User: The target is a DUF4325 domain-containing protein from Clostridia.

Target sequence: MMINVKEFLGENFAVEDAILLRDQIKNNLGKEVTLDFEGLNRVPSTFLTCLFNQLINEKGRDEIFNAINVKNLTNYNDFARVVMGTTFLN

Starting binder: MTEEEVRRLVRSFKPEEASPEEVREMGRQYRSIIERAAARQSGRRARALRQLLAEFPSDEEAGRMIQQQYLSGIWTKEDIEEMLLSLQRLA

This is the structural model for those sequences.
């Protein structure tokens, strides 16, 4: 399943909008989910934290890393820090 | 709360040295901003703000989350400021 983030949330989303996207992901975790950030500039690290941390706490890093793919994210390093933890980029 | 007050709050917050009380105060301000924003907004946005608030249900938990994201290198001071300003604009 693919979710185009810009189409789902619009261009000017904020940290609380991560909860809406997270709920959509949870409804589809029986499938592999691809998040497509095409057309968006930098996505704030606070948004990425809100989006992924609860999922990781509930399912574990390995399951989330394998179930969720990310495309066209201009600040991939911020995503990597959130998903893989601090040892990746220190 | 004014945007200048938010900037001053973030500038004065020193996670490396913060006492438990200072951490709790940052959490209190974070939660207070979200509470006021949720009260002013409606529909899906208000529900999202209430869910965000519920995920860190005490000032201590919210403050520790913010402190931990900064100390771990995931959030910068600029990230914290941008987040709080964005939430304050909804309040």
């Amino acid at each position: 399943m693919m979710i185009n983030v810009k189409e789902f949330l619009g261009e000017n989303f904020a940290v609380e909008d991560a909860i809406l996207l997270r709920d959509q992901i949870k409804n589809n975790l029986g499938k592999e989910v691809t998040l497509d950030f095409e057309g968006l500039n930098r996505v704030p690290s606070t948004f990425l934290t809100c989006l992924f941390n609860q999922l990781i706490n509930e399912k574990g890093r390995d399951e989330i890393f394998n179930a969720i793919n990310v495309k066209n994210l201009t600040n991939y390093n911020d995503f990597a820090r959130v998903v893989m933890g601090t040892t990746f980029l220190n | 709360m004014t945007e200048e007050e938010v900037r001053r709050l973030v500038r004065s917050f020193k996670p490396e040295e913060a006492s438990p009380e200072e951490v709790r105060e940052m959490g209190r301000q974070y939660r207070s901003i979200i509470e006021r924003a949720a009260a002013r907004q409606s529909g899906r946005r208000a529900r999202a703000l209430r869910q965000l608030l519920a995920e860190f249900p005490s000032d201590e938990e919210a403050g520790r989350m913010i402190q931990q994201q900064y100390l771990s290198g995931i959030w910068t001071k600029e990230d914290i400021e941008e987040m709080l300003l964005s939430l304050q604009r909804l309040a």

Advisor: The structures and effects on binding described here are computed predictions, presumably reasonable but not measured.

User: The first step is Met65Phe in the binder. What happens?

Advisor: Met65, in helix 4, has no steady contact with the target. The modelled interaction stays about the same. Phenylalanine reaches the target's Thr49 and Asn53, while binder Leu52 loses touch with target Glu16, so gain and loss may cancel. The starting design remains the running best.

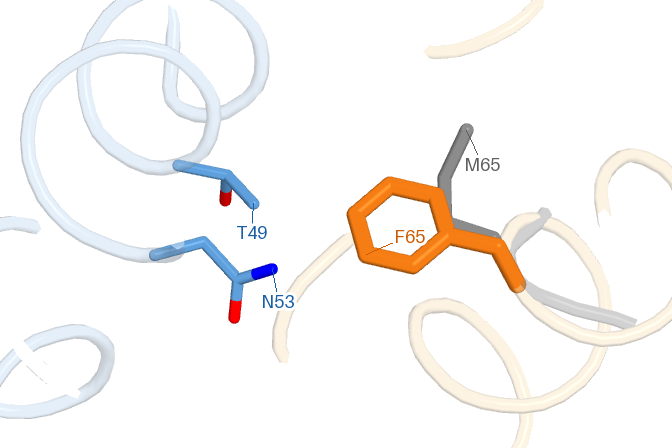
Met65Phe is shown with the old side chain in gray, the new one in orange, and target Thr49 and Asn53 in blue. Here and below, any dashes link polar atoms that lie close in one sampled model; the text counts only contacts that most of the models share.

User: What about Ser72Asn?

Advisor: The binder's Ser72, also in helix 4, only grazes target Thr86. The predicted strength is essentially unchanged. Asparagine grazes the same residue, suggesting that either small polar side chain fits here. The replacement is not kept.

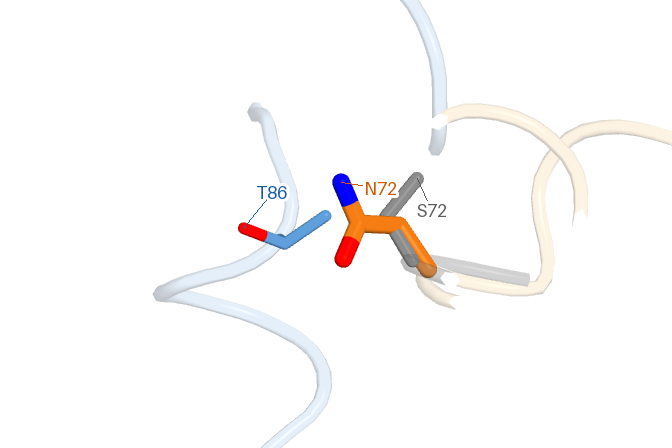
Ser72Asn is shown with target Thr86.

User: What does Ala48Ile do?

Advisor: Ala48, in binder helix 3, rests against target Glu16 and Leu20. The modelled interaction gets much stronger, and this becomes the running best. Isoleucine keeps those contacts and adds target Ile19, probably because its larger, branched side chain covers a hydrophobic patch that alanine leaves exposed.

Contacts shift elsewhere too. Binder Gln69 gains a hydrogen bond to target Thr49, and binder Ile74 gains a backbone hydrogen bond to target Ser45 and packing against Arg81. The binder's Leu52 and Leu87 part from target Glu16 and Val15, respectively.

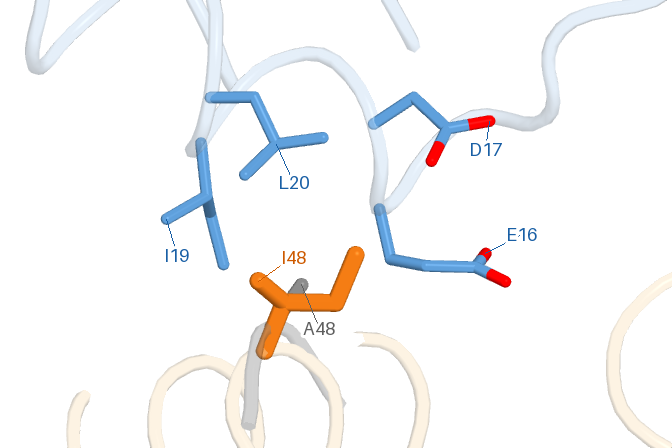
Ala48Ile is shown with target Glu16, Asp17, Ile19 and Leu20.

User: With Ile48 in place, how do Arg44Trp and Trp75Ala fare together?

Advisor: Binder Arg44, in helix 3, lies against target Leu20. Trp75, in a binder loop, covers target Ser45, Thr46 and Thr49 and hydrogen-bonds to Thr49. The pair makes the modelled interaction much weaker and is dropped. The binder docks differently, with Trp44 against target Arg61, Asp62, Phe65, Val83 and Met84 and hydrogen-bonded to Asp62, while Ala75 makes no lasting contact. Removing one large ring and adding another elsewhere may favor this rearrangement, but their effects cannot be separated.

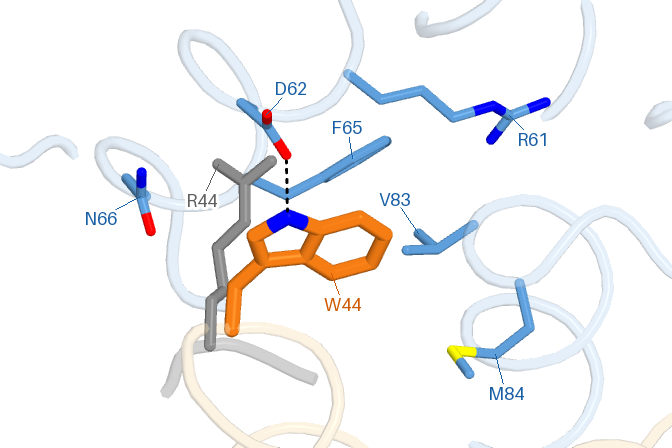
Arg44Trp is shown with target Arg61, Asp62, Phe65, Asn66, Val83 and Met84, with the old binder laid onto the new pose.

User: And Arg45Asn with Ile48Gly?

Advisor: In binder helix 3, Arg45 forms salt bridges with target Glu16 and Asp17, and Ile48 sits against target Glu16, Ile19 and Leu20. The modelled interaction weakens sharply, so neither replacement stays. The binder can no longer be placed reliably. Asparagine lacks the positive charge, and glycine removes the hydrophobic side chain and tends to loosen helices, so either could contribute.

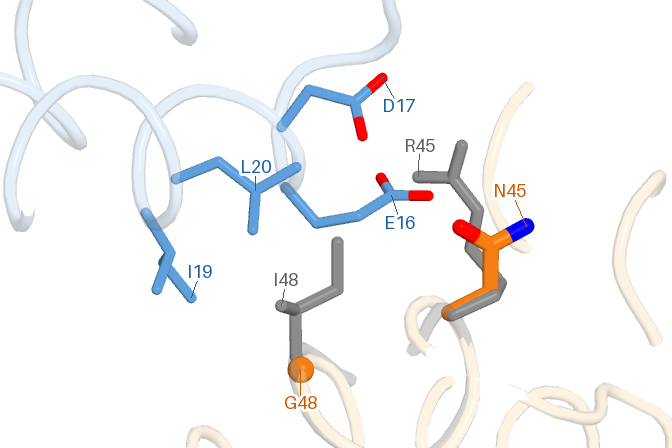
Arg45Asn and Ile48Gly are overlaid on the earlier pose, with target Glu16, Asp17, Ile19 and Leu20.

User: What comes of Arg45His with Glu55Asn?

Advisor: Binder Arg45 pairs with target Glu16 and Asp17, while Glu55, further along the same binder helix, pairs with target Arg22. The result is a far weaker modelled interaction, and the running best stands. No dependable arrangement emerges. Histidine is mostly uncharged and asparagine is neutral, so lost charge pairing is a plausible cause, though neither replacement is tested alone.

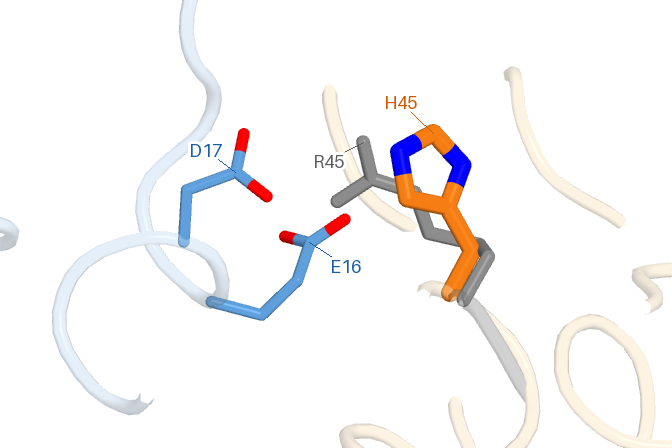
Arg45His is overlaid on the earlier pose, with target Glu16 and Asp17.

User: Suppose Met65Phe is combined with Gln69Glu?

Advisor: In binder helix 4, Met65 has no regular partner, whereas Gln69 hydrogen-bonds to target Thr49. The modelled interaction gets much weaker, and the pair is discarded. The binder's position becomes uncertain. Met65Phe made little difference earlier, which points toward Gln69Glu, but that was before Ile48 was present.

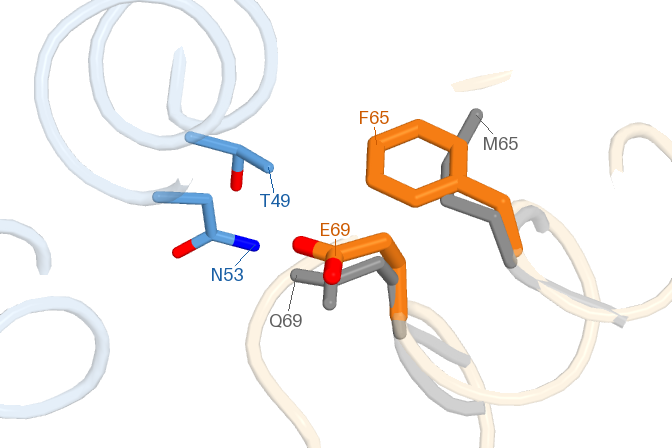
Gln69Glu and Met65Phe are overlaid on the earlier pose, with target Thr49 and Asn53.

User: What does Gln69Glu do alone?

Advisor: This changes only the binder glutamine that bonds to target Thr49. Again the modelled interaction is far weaker, so Gln69 stays. There is no trustworthy placement, and this replacement is enough to account for the previous result. Glutamate has nearly the same shape, but its charged side chain cannot donate a hydrogen bond, suggesting that the site prefers a neutral donor.

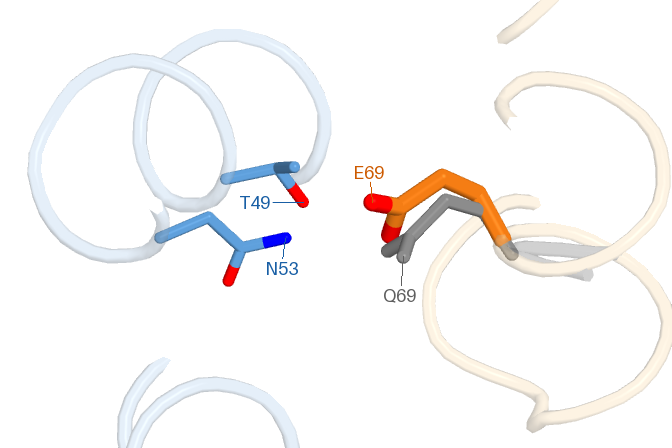
Gln69Glu is overlaid on the earlier pose, with target Thr49 and Asn53.

User: How does Thr76Phe turn out?

Advisor: Thr76 follows Trp75 in the binder loop and has no consistent target contact. The modelled interaction gets weaker, and threonine is retained. Phenylalanine finds no partner either, and binder Met83 loses its contact with target Val15. The local contacts do not explain the decline, which may be indirect.

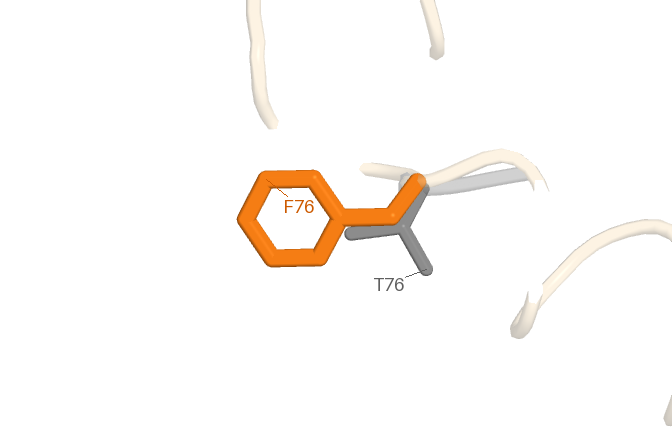
Thr76Phe is shown with no target residue close enough to draw.

User: What about Ser72Glu?

Advisor: Binder Ser72 just brushes target Thr86. This step greatly weakens the modelled interaction and is not carried forward. The docking becomes uncertain, leaving no contacts to interpret. Since asparagine was tolerated, glutamate's negative charge or extra length may be the problem.

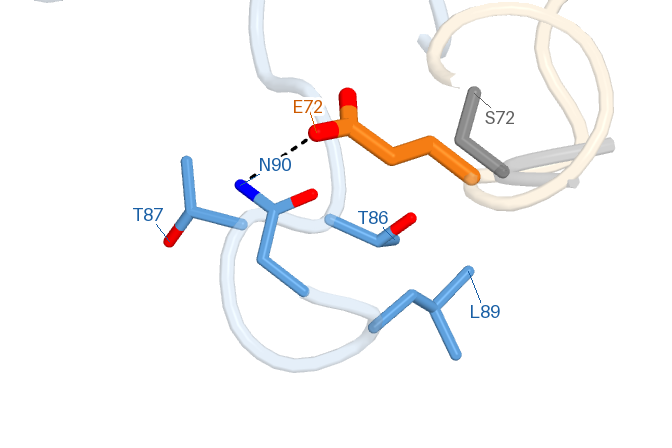
Ser72Glu is shown with target Thr86, Thr87, Leu89 and Asn90.

User: And Ile48Ala together with Trp75Phe?

Advisor: Binder Ile48 covers target Glu16, Ile19 and Leu20, and binder Trp75 lies across target Ser45, Thr46 and Thr49. The modelled interaction becomes much weaker, so both are retained. The variant has no well-defined position on the target. Alanine undoes the earlier beneficial replacement, and phenylalanine lacks the ring NH that can bond to target Thr49. Both may matter, in unknown proportions.

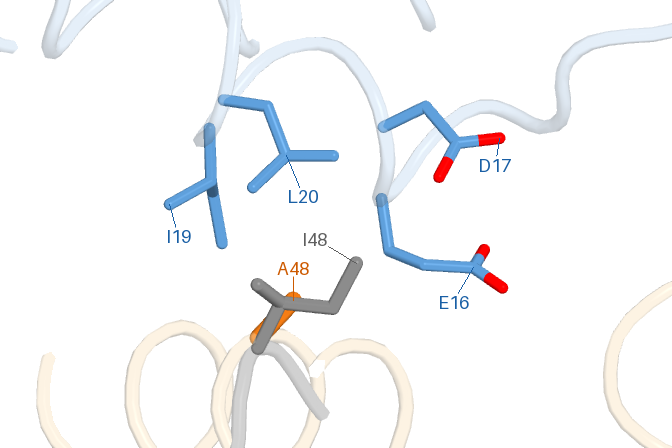
Ile48Ala is overlaid on the earlier pose, with target Glu16, Asp17, Ile19 and Leu20.

User: What happens with Ile74Gly?

Advisor: In the binder loop, Ile74 nestles against target Arg81, Val82 and Thr86, and its backbone hydrogen-bonds to target Ser45. A much weaker modelled interaction follows, and the running best is unchanged. No reliable complex is predicted. Glycine could still make a backbone bond, so lost side-chain packing or a floppier loop is the likelier cause.

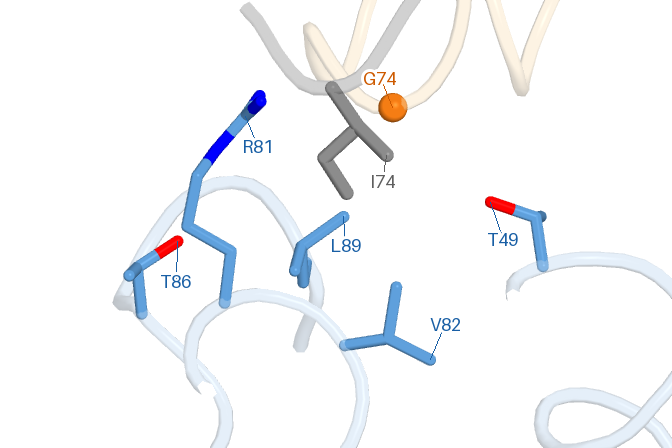
Ile74Gly is shown with target Thr49, Arg81, Val82, Thr86 and Leu89.

User: How about Gln51Arg with Ser72Asn?

Advisor: Gln51, in binder helix 3, leans on target Ile19, and binder Ser72 skims target Thr86. The modelled interaction gets stronger, and both replacements join Ile48 in the running best. Arg51 keeps the Ile19 contact and adds a salt bridge to target Asp23. Asn72 lightly touches target Leu89, and binder Met83 leaves target Val15. Arginine seems well suited, with a long stem for packing and a positive tip for the acid. Ser72Asn was neutral earlier, making Arg51 the likelier contributor, but no variant isolates it.

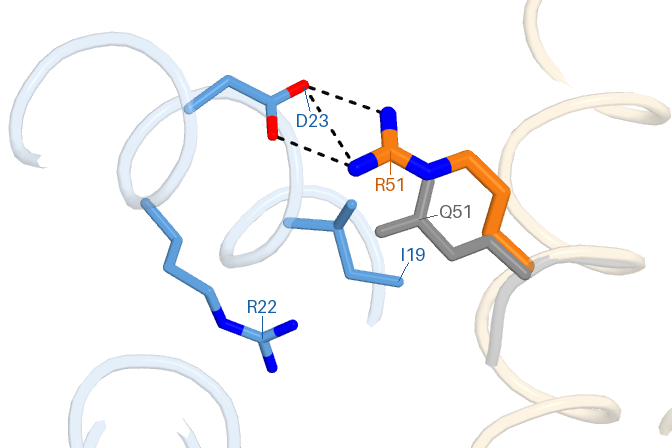
Gln51Arg is shown with target Ile19, Arg22 and Asp23.

User: From there, what do Asn72Val and Asp79Thr do?

Advisor: Binder Asn72 has marginal contact with target Leu89, and Asp79, in binder helix 5, forms a salt bridge with target Arg42. Together the replacements leave the modelled interaction much weaker, and neither is kept. Val72 has no steady partner, while Thr79 only grazes target Ser45 and Thr46. The lost salt bridge is a likely reason, although valine, a poor helix former, could also contribute.

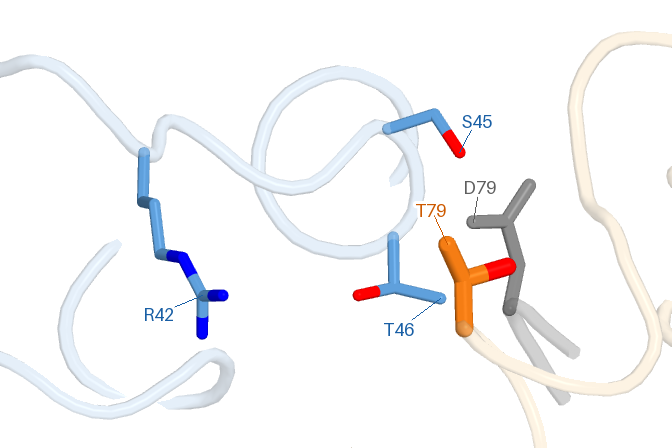
Asp79Thr is shown with target Arg42, Ser45 and Thr46.

User: What is the effect of Ile48His?

Advisor: Binder Ile48 fits against target Glu16, Ile19 and Leu20. With histidine the modelled interaction is far weaker, so isoleucine stays. The binder's placement is unresolved. Isoleucine also outperforms alanine, suggesting that this patch needs hydrophobic bulk, which a flat, polar ring supplies poorly.

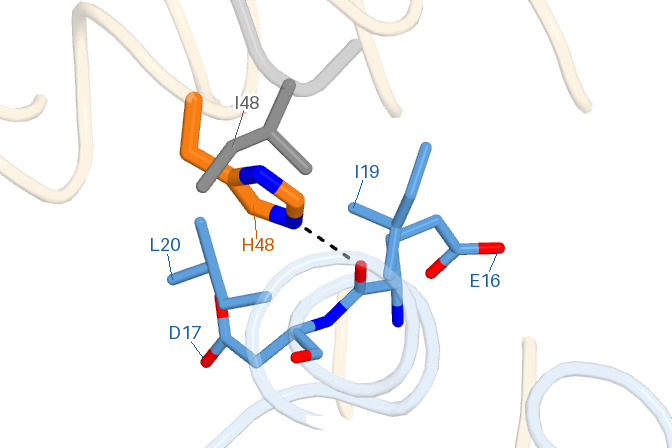
Ile48His is shown with target Glu16, Asp17, Ile19 and Leu20.

User: And Gln69Leu with Trp75Tyr?

Advisor: The binder's Gln69 and Trp75 both touch and hydrogen-bond to target Thr49, and Trp75 also meets target Ser45 and Thr46. The modelled interaction weakens greatly, and the pair is set aside. The prediction settles on no clear arrangement. Leucine's side chain cannot hydrogen-bond, and tyrosine holds its donor in a different place from tryptophan, so either may spoil the fit around Thr49.

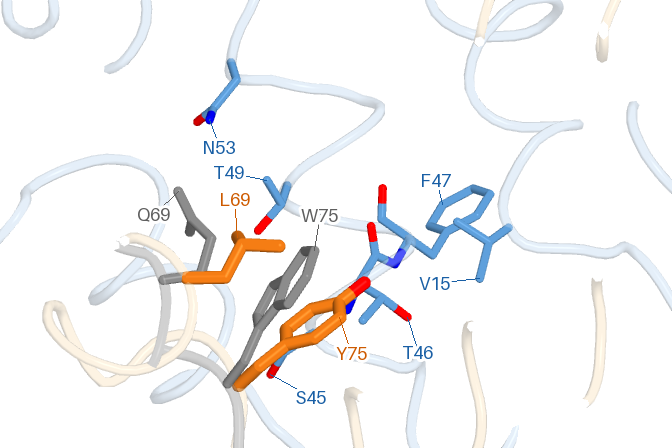
Trp75Tyr and Gln69Leu are overlaid on the earlier pose, with target Val15, Ser45, Thr46, Phe47, Thr49 and Asn53.

User: What about Leu49Pro with Leu52Phe?

Advisor: In binder helix 3, Leu49 contacts target Glu16 and Leu52 contacts target Ile19. The modelled interaction gets much weaker, so both leucines remain. No contacts can be assigned with confidence. Proline may disrupt the helix and phenylalanine may crowd the interface, but this step cannot distinguish them.

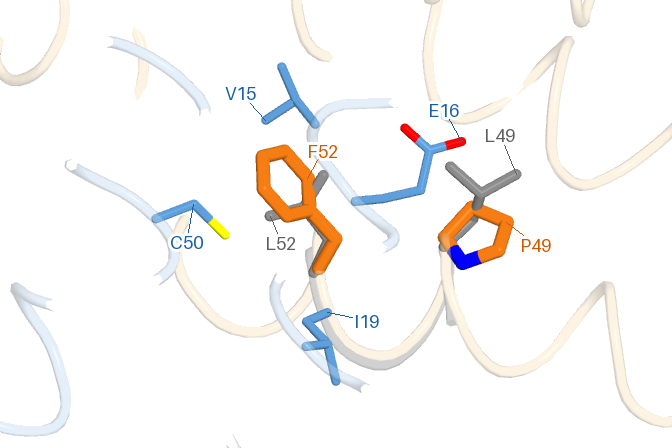
Leu52Phe and Leu49Pro are shown with target Val15, Glu16, Ile19 and Cys50.

User: What does Gly73Trp do?

Advisor: Gly73, in the binder loop, scarcely reaches target Arg81. The modelled interaction holds about level, and the replacement is not adopted. Tryptophan makes the same faint contact, so its bulk probably lies mostly outside the interface.

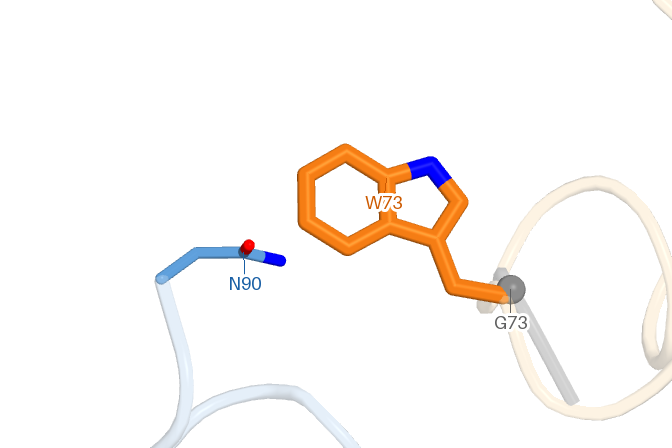
Gly73Trp is shown with target Asn90.

User: Which design is best overall, and what does this target want from a binder?

Advisor: The best carries Ala48Ile, Gln51Arg and Ser72Asn. Its modelled interaction is much stronger than the starting design's, and its interface is confidently predicted.

Final binder: MTEEEVRRLVRSFKPEEASPEEVREMGRQYRSIIERAAARQSGRRARILRRLLAEFPSDEEAGRMIQQQYLNGIWTKEDIEEMLLSLQRLA

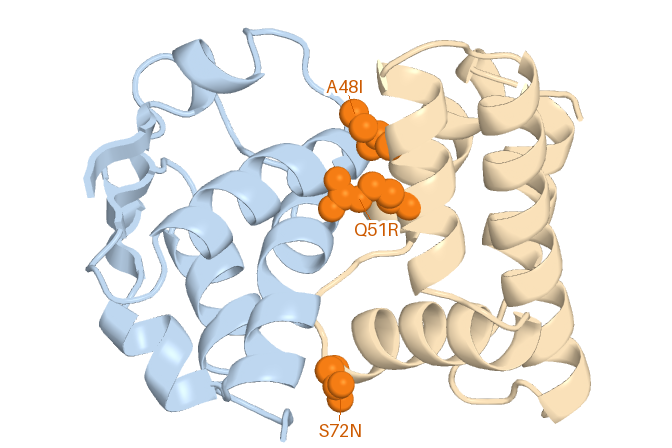
The final complex is shown with the target in pale blue, the binder in pale orange, and side chains that differ from the start as orange spheres.

Along binder helix 3, the predictions favor hydrophobic packing bordered by complementary charges. Isoleucine at position 48, against target Glu16, Ile19 and Leu20, is the clearest gain, and the binder's Arg44, Leu49 and Leu52 pack around it. Binder Arg45 pairs with target Glu16 and Asp17, binder Arg51 with target Asp23, and binder Glu55 with target Arg22. In helix 5, binder Asp79 pairs with target Arg42. Support for these charges comes from contacts and combined replacements, so their individual worth is less certain.

Around target Thr49, the predictions favor a neutral hydrogen-bonding glutamine at binder position 69 and appear to favor tryptophan at 75, though it is never replaced alone. Nearby, binder Ile74 supplies hydrophobic packing against target Arg81 and Val82, and binder Met83 rests on target Thr46.

In the binder, the predictions argue against small residues or histidine at 48, glutamate at 69 or 72, glycine at 74 and phenylalanine at 76, and more tentatively against proline within helix 3. Extra aromatic bulk at 65 or 73 brings no predicted benefit.